# Tuning a minibinder against a hemerythrin-like protein

The starting design is a 76-residue helical minibinder, modelled against a hemerythrin-like domain-containing protein from Phenylobacterium.

Target sequence: MLNETGSAEVSRAPLSCALMKPSPGARPDPDVAGLIELILTRYHAVHRAEFPVAIRLARKVEAVHADAPDCPHGLADHLAMMADDLESHQHREEEVLFPMILGGGSPMIRFPVRRMMEEHVDVEDQLRRLHELMRGYEVRPDACGTWRALATACRKLDCDLREHMRLENEVLFAPYLD

Starting binder: GLSDDEAIAIFIEWAKAARAPDLLLGLFTPGSPDPDERKARRHLHRYFRAWKLANGIPVTEEDLAAEAAAEAEAEE

In silico complex, binder last:
Amino acid sequence: MLNETGSAEVSRAPLSCALMKPSPGARPDPDVAGLIELILTRYHAVHRAEFPVAIRLARKVEAVHADAPDCPHGLADHLAMMADDLESHQHREEEVLFPMILGGGSPMIRFPVRRMMEEHVDVEDQLRRLHELMRGYEVRPDACGTWRALATACRKLDCDLREHMRLENEVLFAPYLD
Amino acid sequence: GLSDDEAIAIFIEWAKAARAPDLLLGLFTPGSPDPDERKARRHLHRYFRAWKLANGIPVTEEDLAAEAAAEAEAEE
Repeated sequence: MLNETGSAEVSRAPLSCALMKPSPGARPDPDVAGLIELILTRYHAVHRAEFPVAIRLARKVEAVHADAPDCPHGLADHLAMMADDLESHQHREEEVLFPMILGGGSPMIRFPVRRMMEEHVDVEDQLRRLHELMRGYEVRPDACGTWRALATACRKLDCDLREHMRLENEVLFAPYLD
Repeated sequence: GLSDDEAIAIFIEWAKAARAPDLLLGLFTPGSPDPDERKARRHLHRYFRAWKLANGIPVTEEDLAAEAAAEAEAEE
């Protein structure tokens, strides 16, 4: 059982990402300010809290299980790279783009919006690599608790990032394309 | 297109909202197929250099190279 750094609530009964993701038809249509607040609190802040935990778990698994044929070598470095890229990305959204959207937009806002969406494609590539490194987040029945916590953490990051990007691309940013 | 005066006014407004011009620069795409974006990037780089000079921040060779590239892109 994990303590402060790897909460047990994260992995009680894992479900597939598709079953846990909200659909557009199942959620109220938030106003712009409400959607930004959701993105900031449920996704941006949560990613910042969860990446360091996943990185720490990955380093431990790579060190302890270095000789295992399914050891996800390079995972901690990959997660660290994702976290760094995401922080730069989110910081630009939080400090400039989101305030611009809340202020009613700008004639040139389509360019920052296009740039953020292009960076989301890069995040999707990084998630594909994460999925490969984690072998689809499957865990052997005899895997140690740290390995199980790592798989749960990575699956949650993957699902959360995909829904985060969907909300931005398909709801928040859509009015500023065309 | 975007006139020089319009671009400058927009970037001054956006720079006031940002803590550093590099955040604003990082919201635009180098080599954009959109000529308005290329023109905007030219003015943003000029503003970024001026902002650094006004704040006592060194302008690097990389800054100058990036500005030169943006100038060339905008002339296409």

Helix 1 of the binder lies against the target loop containing S106 and M108. Helix 2 covers target H91, R92, E95 and V96. The following loop and helix 3 gather around target F111, which has the positively charged R110, R114 and R115 nearby.

All structures and effects on binding here are computed rather than measured, and reflect how a structure prediction model rates the interface. Each mutant is made from the running best, initially the starting design, and compared with it.

## Around target F111 and E95

The first mutant combines D36S and E37K in helix 3. Both original residues rest on target F111, and D36 also forms a salt bridge with target R110. Predicted engagement of the target wanes sharply. The model cannot place this binder reliably, so there are no new contacts to read. Removing two acids and adding a lysine probably suits this arginine-rich surface poorly.

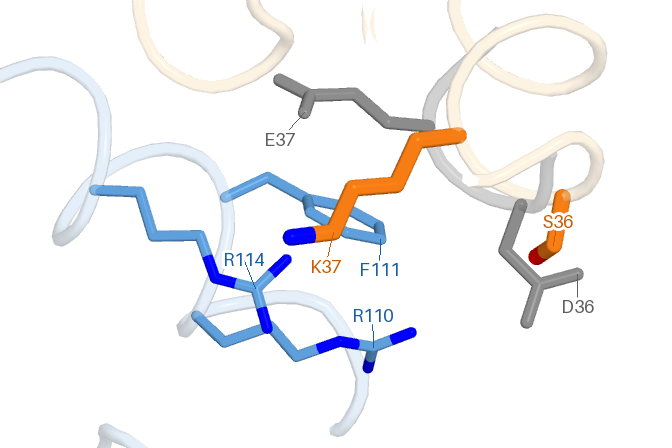
D36S and E37K laid onto the earlier pose near target R110, F111 and R114, with old side chains gray, new ones orange and target residues blue. In every panel, a dashed line is a polar contact in that particular model; the discussion ignores those that don't recur across predictions.

Next come L24V and F28N. Binder L24, in helix 2, only grazes target V96, while the loop residue F28 packs against target F111 and P112 and makes a backbone hydrogen bond to R115. This sequence is predicted to bind far more loosely. No dependable pose emerges. Trading an aromatic ring for a small polar amide on a nonpolar patch looks the likelier cause, though the replacements are not tested separately.

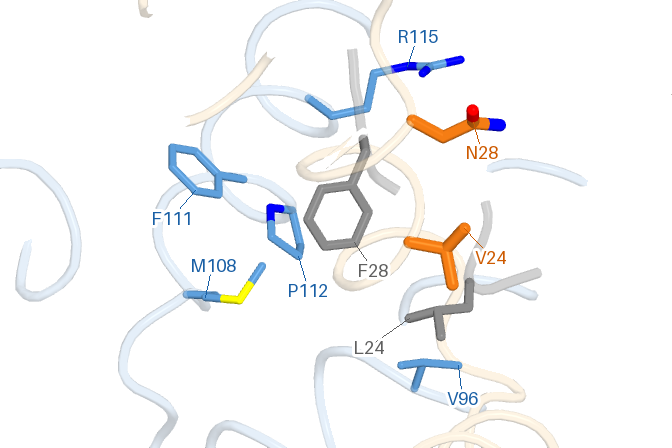
F28N and L24V laid onto the earlier pose, with target V96, F111, P112 and R115.

L23W and D34Y introduce two aromatics. In helix 2, L23 lies against target H91, R92 and E95, and in the loop, D34 pairs with target R110 and R114 and touches F111. The modelled interaction is much weaker than that of the running best, and the binder's position becomes uncertain. Tryptophan may be too bulky for the leucine's site, and tyrosine cannot supply the aspartate's charge.

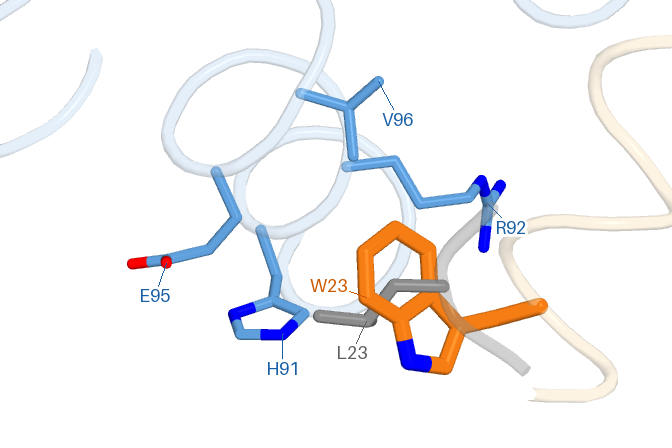
L23W beside target H91, R92, E95 and V96.

R19L is paired with E37K. Binder R19 reaches from a loop to form a salt bridge with target E95, and E37 sits on target F111. Computed binding is far worse than that of the running best, again without a trustworthy pose. The loss of R19's charge could matter, as could placing a lysine near the target's arginines.

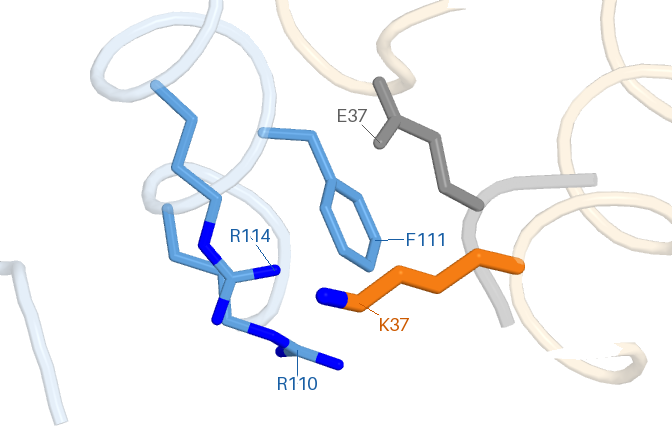
E37K laid onto the earlier pose, with target R110, F111 and R114.

## From target V96 to E118

W14Q changes a helix 1 residue that contacts target M100, S106, M108, I109 and P112 and hydrogen-bonds to S106. Its partner, T29P, changes a loop residue that hydrogen-bonds to target E118. Engagement by this variant is predicted to wane. Q14 bonds to the backbone of target G105, P29 leans on target R115, and binder F28 loses its backbone bond to R115. Binder I8, F11 and A18 pick up nonpolar contacts, which apparently do not make up for the changes.

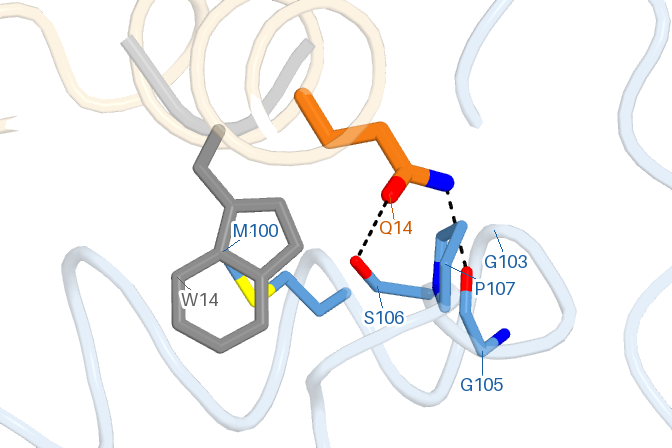
W14Q, with the old binder laid onto the new pose, near target M100, G105 and S106.

A18I and E37M alter a loop alanine with no steady target contact and the glutamate on target F111. The sequence is expected to bind much more loosely. I18 reaches target V96, M37 still touches F111, and binder W14 loses target I109. These modest changes hardly explain the drop, which suggests that the charge of E37 may matter beyond its packing.

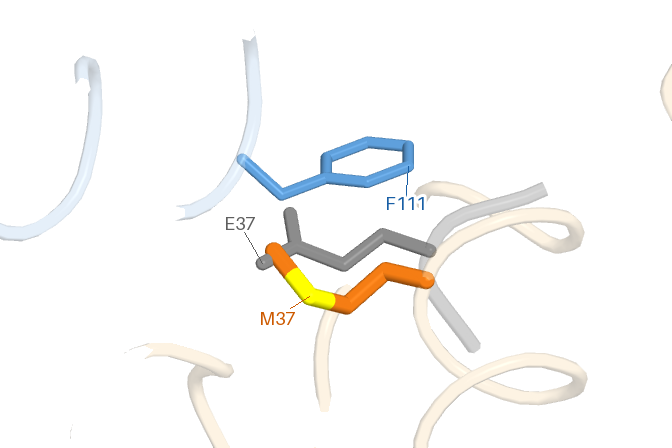
E37M next to target F111.

F11W and D34W replace a helix 1 residue without a consistent contact and the aspartate that pairs with target R110 and R114. The predicted interaction is far weaker than that of the running best, and the model settles on no clear arrangement. As with D34Y, a large ring may be a poor substitute for the small acid, although W11 could also contribute.

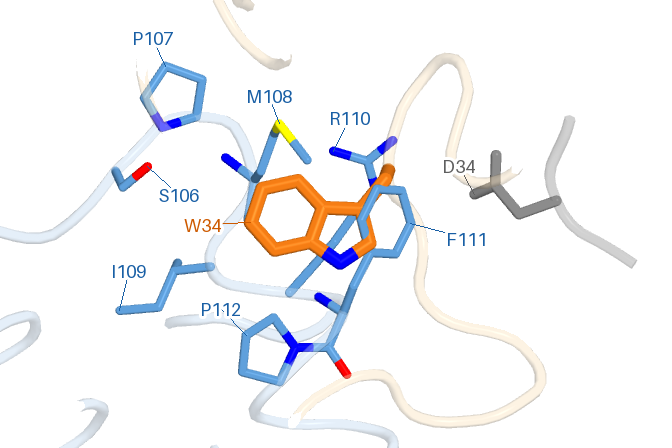
D34W laid onto the earlier pose, with target residues S106 through P112.

T29N and D36L change the loop threonine bonded to target E118 and the helix 3 aspartate that contacts target R110 and F111. Predicted binding is better than that of the running best, so both are carried forward. N29 hydrogen-bonds to target R115 and E118, while L36 lies across target M108 and F111. Binder W14 trades its packing against S106 and I109 for V96. The added nonpolar cover, the extra hydrogen bond or both seem to outweigh the lost salt bridges from binder D36 to R110 and D34 to R114.

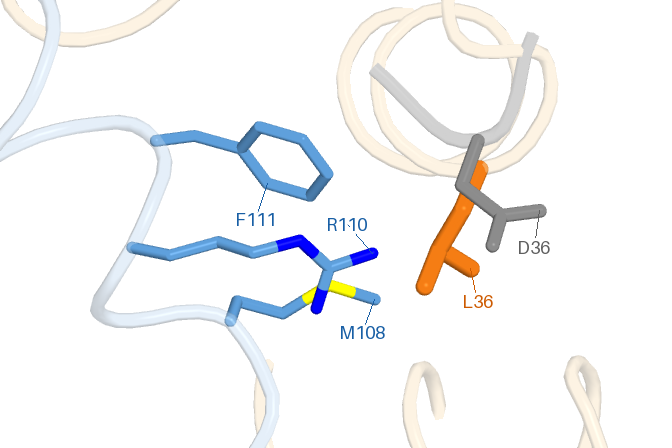
D36L with target M108, R110 and F111.

## Helix 1 and the target's P107 loop

In the new running best, binder I10 in helix 1 touches target P107, and E37 remains on target F111. With I10A and E37R, modelled engagement falls steeply. A10 makes no steady contact, while R37 keeps touching F111 and binder N29 adds packing against target R115. Charge reversal at position 37 is again a plausible cause, alongside the shorter side chain at 10.

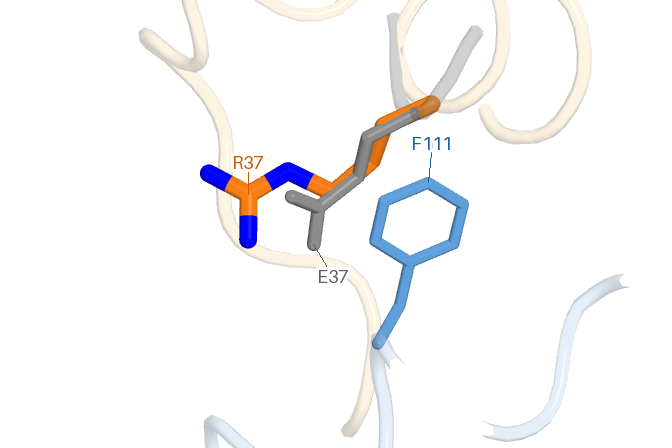
E37R next to target F111.

A7Q and F11L both sit in helix 1, where A7 meets target P107 and F11 now meets M108. This sequence is predicted to bind more tightly and becomes the running best. Q7 spans P107 and M108, and L11 keeps the M108 contact, although binder W14 loses target V96 and F28 loses M108. Glutamine's longer reach may help, or leucine may fit beside the methionine more easily than a rigid ring does.

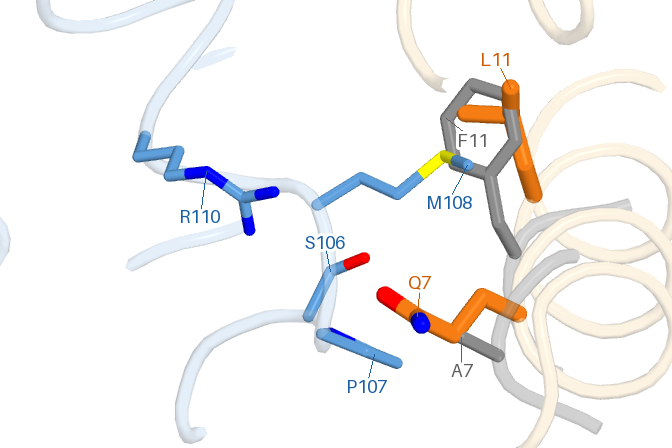
A7Q and F11L with target S106, P107, M108 and R110.

## Helix 2 and its neighbours

L23K and L27F both fall in helix 2. L23 covers target H91, R92 and E95, and L27 nestles among target R92, V96, P112 and M116. The computed interaction is much weaker than that of the running best. K23 gains a salt bridge to E95 but gives up the leucine's packing. F27 keeps the same neighbours, yet binder G26 loses its backbone hydrogen bond to R92. The ion pair probably cannot repay the lost packing, and the larger ring may nudge the helix outward.

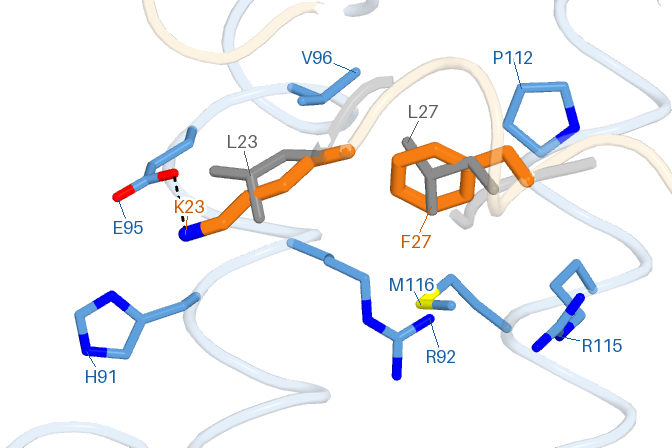
L27F and L23K among target H91, R92, E95, V96, P112 and M116.

I10Y and L24F enlarge the binder residues touching target P107 and V96, respectively. Expected binding is on par with that of the running best, and neither is kept. Y10 stays on P107, and F24 reaches M100 as well as V96. Binder R19 regains its salt bridge to target E95, and F28 its backbone bond to R115. These positions seem to have room for rings, but the extra contacts bring no clear benefit.

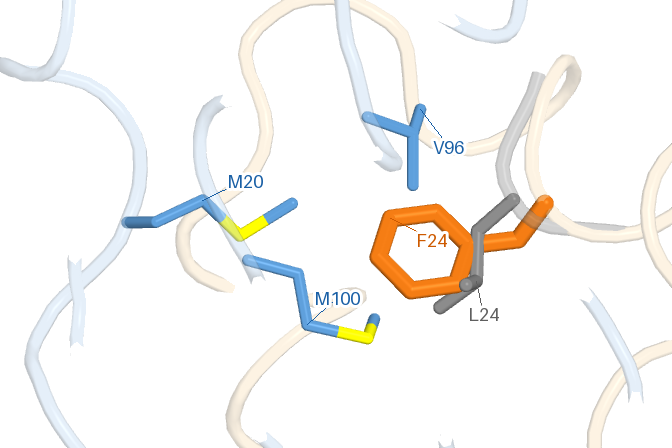
L24F, with the old binder laid onto the new pose, near target M20, V96 and M100.

N29P and E37P put prolines where the binder hydrogen-bonds to target R115 and E118 and where it touches F111. Predicted engagement drops heavily. P29 only rests against R115, and P37 has no steady contact. Binder G26 loses its backbone bonds to target R92 and R115, and I8 leaves M108. Proline restricts the backbone and lacks an amide hydrogen, so it may distort the loop or helix 3, besides removing the charge at 37.

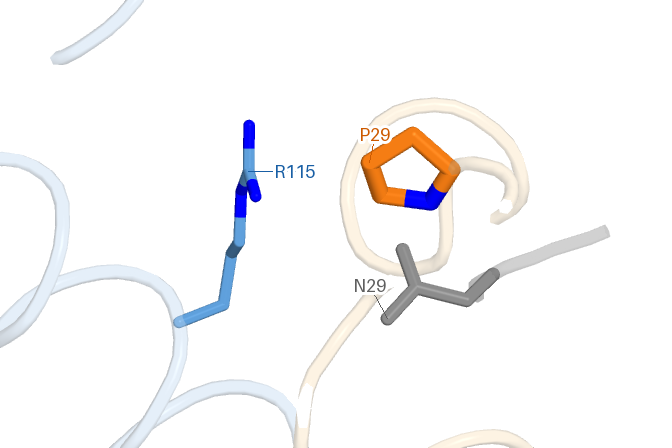
N29P, with the old binder laid onto the new pose, beside target R115.

I8A and L23E change a helix 1 contact with target M108 and the leucine over target H91, R92 and E95. The sequence is computed to bind more loosely. A8 loses its contact, while E23 hydrogen-bonds to H91 and touches H91 and R92 but no longer E95. The pose shifts, taking binder L2, Q7 and I10 off target P107 and bringing I10 and W14 onto M108. Repulsion between E23 and target E95, or the missing isoleucine, could drive that movement.

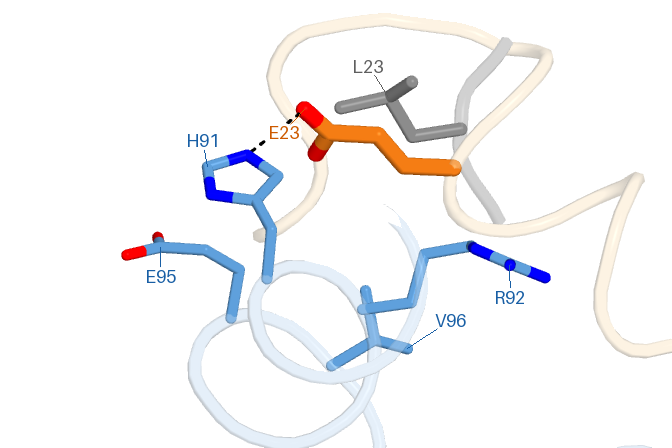
L23E, with the old binder laid onto the new pose, near target H91, R92, E95 and V96.

## Around target S106 and P112

W14E replaces the helix 1 tryptophan, which now lies on target P99 and M100. N29T restores the original threonine where asparagine bonds to target R115 and E118. The predicted interaction is stronger than that of the running best, and both replacements are kept. E14 hydrogen-bonds to target S106, and T29 only brushes its former partners. Binder F28 recovers its M108 contact and its backbone bond to R115. Better seating of F28 may contribute, and a large ring at 14 appears dispensable in this background. The earlier W14Q mutant may therefore have suffered from its accompanying proline.

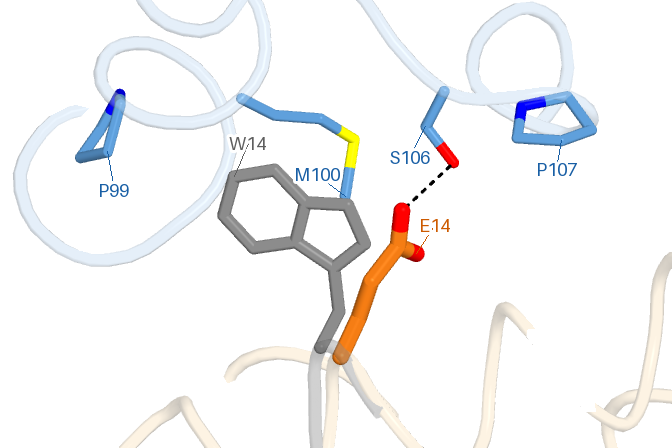
W14E with target P99, M100, S106 and P107.

L27F and E37P alter the leucine among target R92, V96, P112 and M116 and the glutamate on F111. Modelled binding is far worse than that of the running best, and no reliable pose is found. Crowding at 27 and disruption of helix 3 are both plausible, and each replacement has already appeared in another poorly rated mutant.

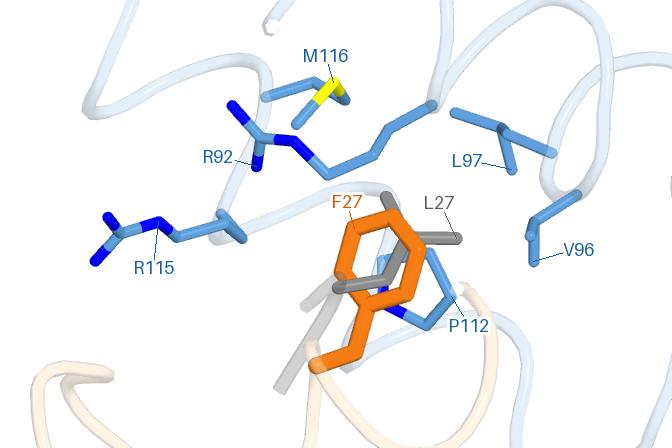
L27F among target R92, V96, L97, P112, R115 and M116.

## The whole interface

The best design overall carries A7Q, F11L, W14E and D36L, with position 29 back at threonine. It is predicted to bind far better than the start, and its interface is modelled with confidence.

Final binder: GLSDDEQIAILIEEAKAARAPDLLLGLFTPGSPDPLERKARRHLHRYFRAWKLANGIPVTEEDLAAEAAAEAEAEE

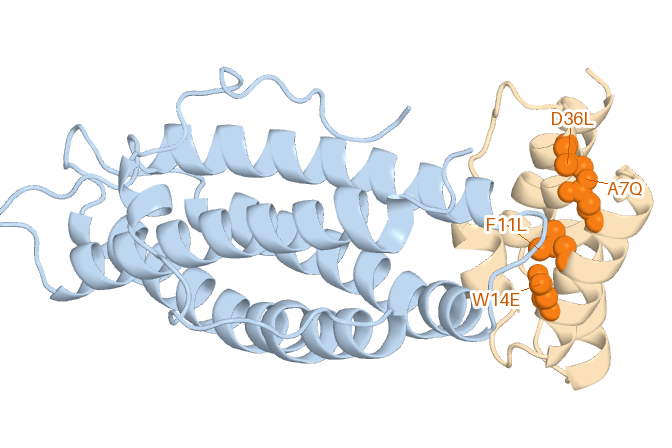
The final complex, with the target pale blue, the binder pale orange and side chains that differ from the start as orange spheres.

Because the replacements come in pairs, preferences at single positions are inferences. The predictions favor close packing around target P107, M108 and F111, supplied by binder Q7 and the aliphatic I8, I10, L11 and L36, with E14 offering a hydrogen bond to target S106. They favor leucines at binder positions 23 and 27 against the target helix bearing R92 and V96, and an aromatic F28 over target F111 and P112. The backbone at binder G26 and F28 should stay within bonding reach of the target's arginines, R92 and R115.

The predictions also favor keeping binder D34 and E37 acidic, even though neighbouring position 36 accepts leucine. Every mutant that replaces E37 fares much worse. The other changes to avoid are charge or great bulk at 23, a ring at 27 or 34, a small polar residue at 28, alanine at 8 or 10, and proline at 29.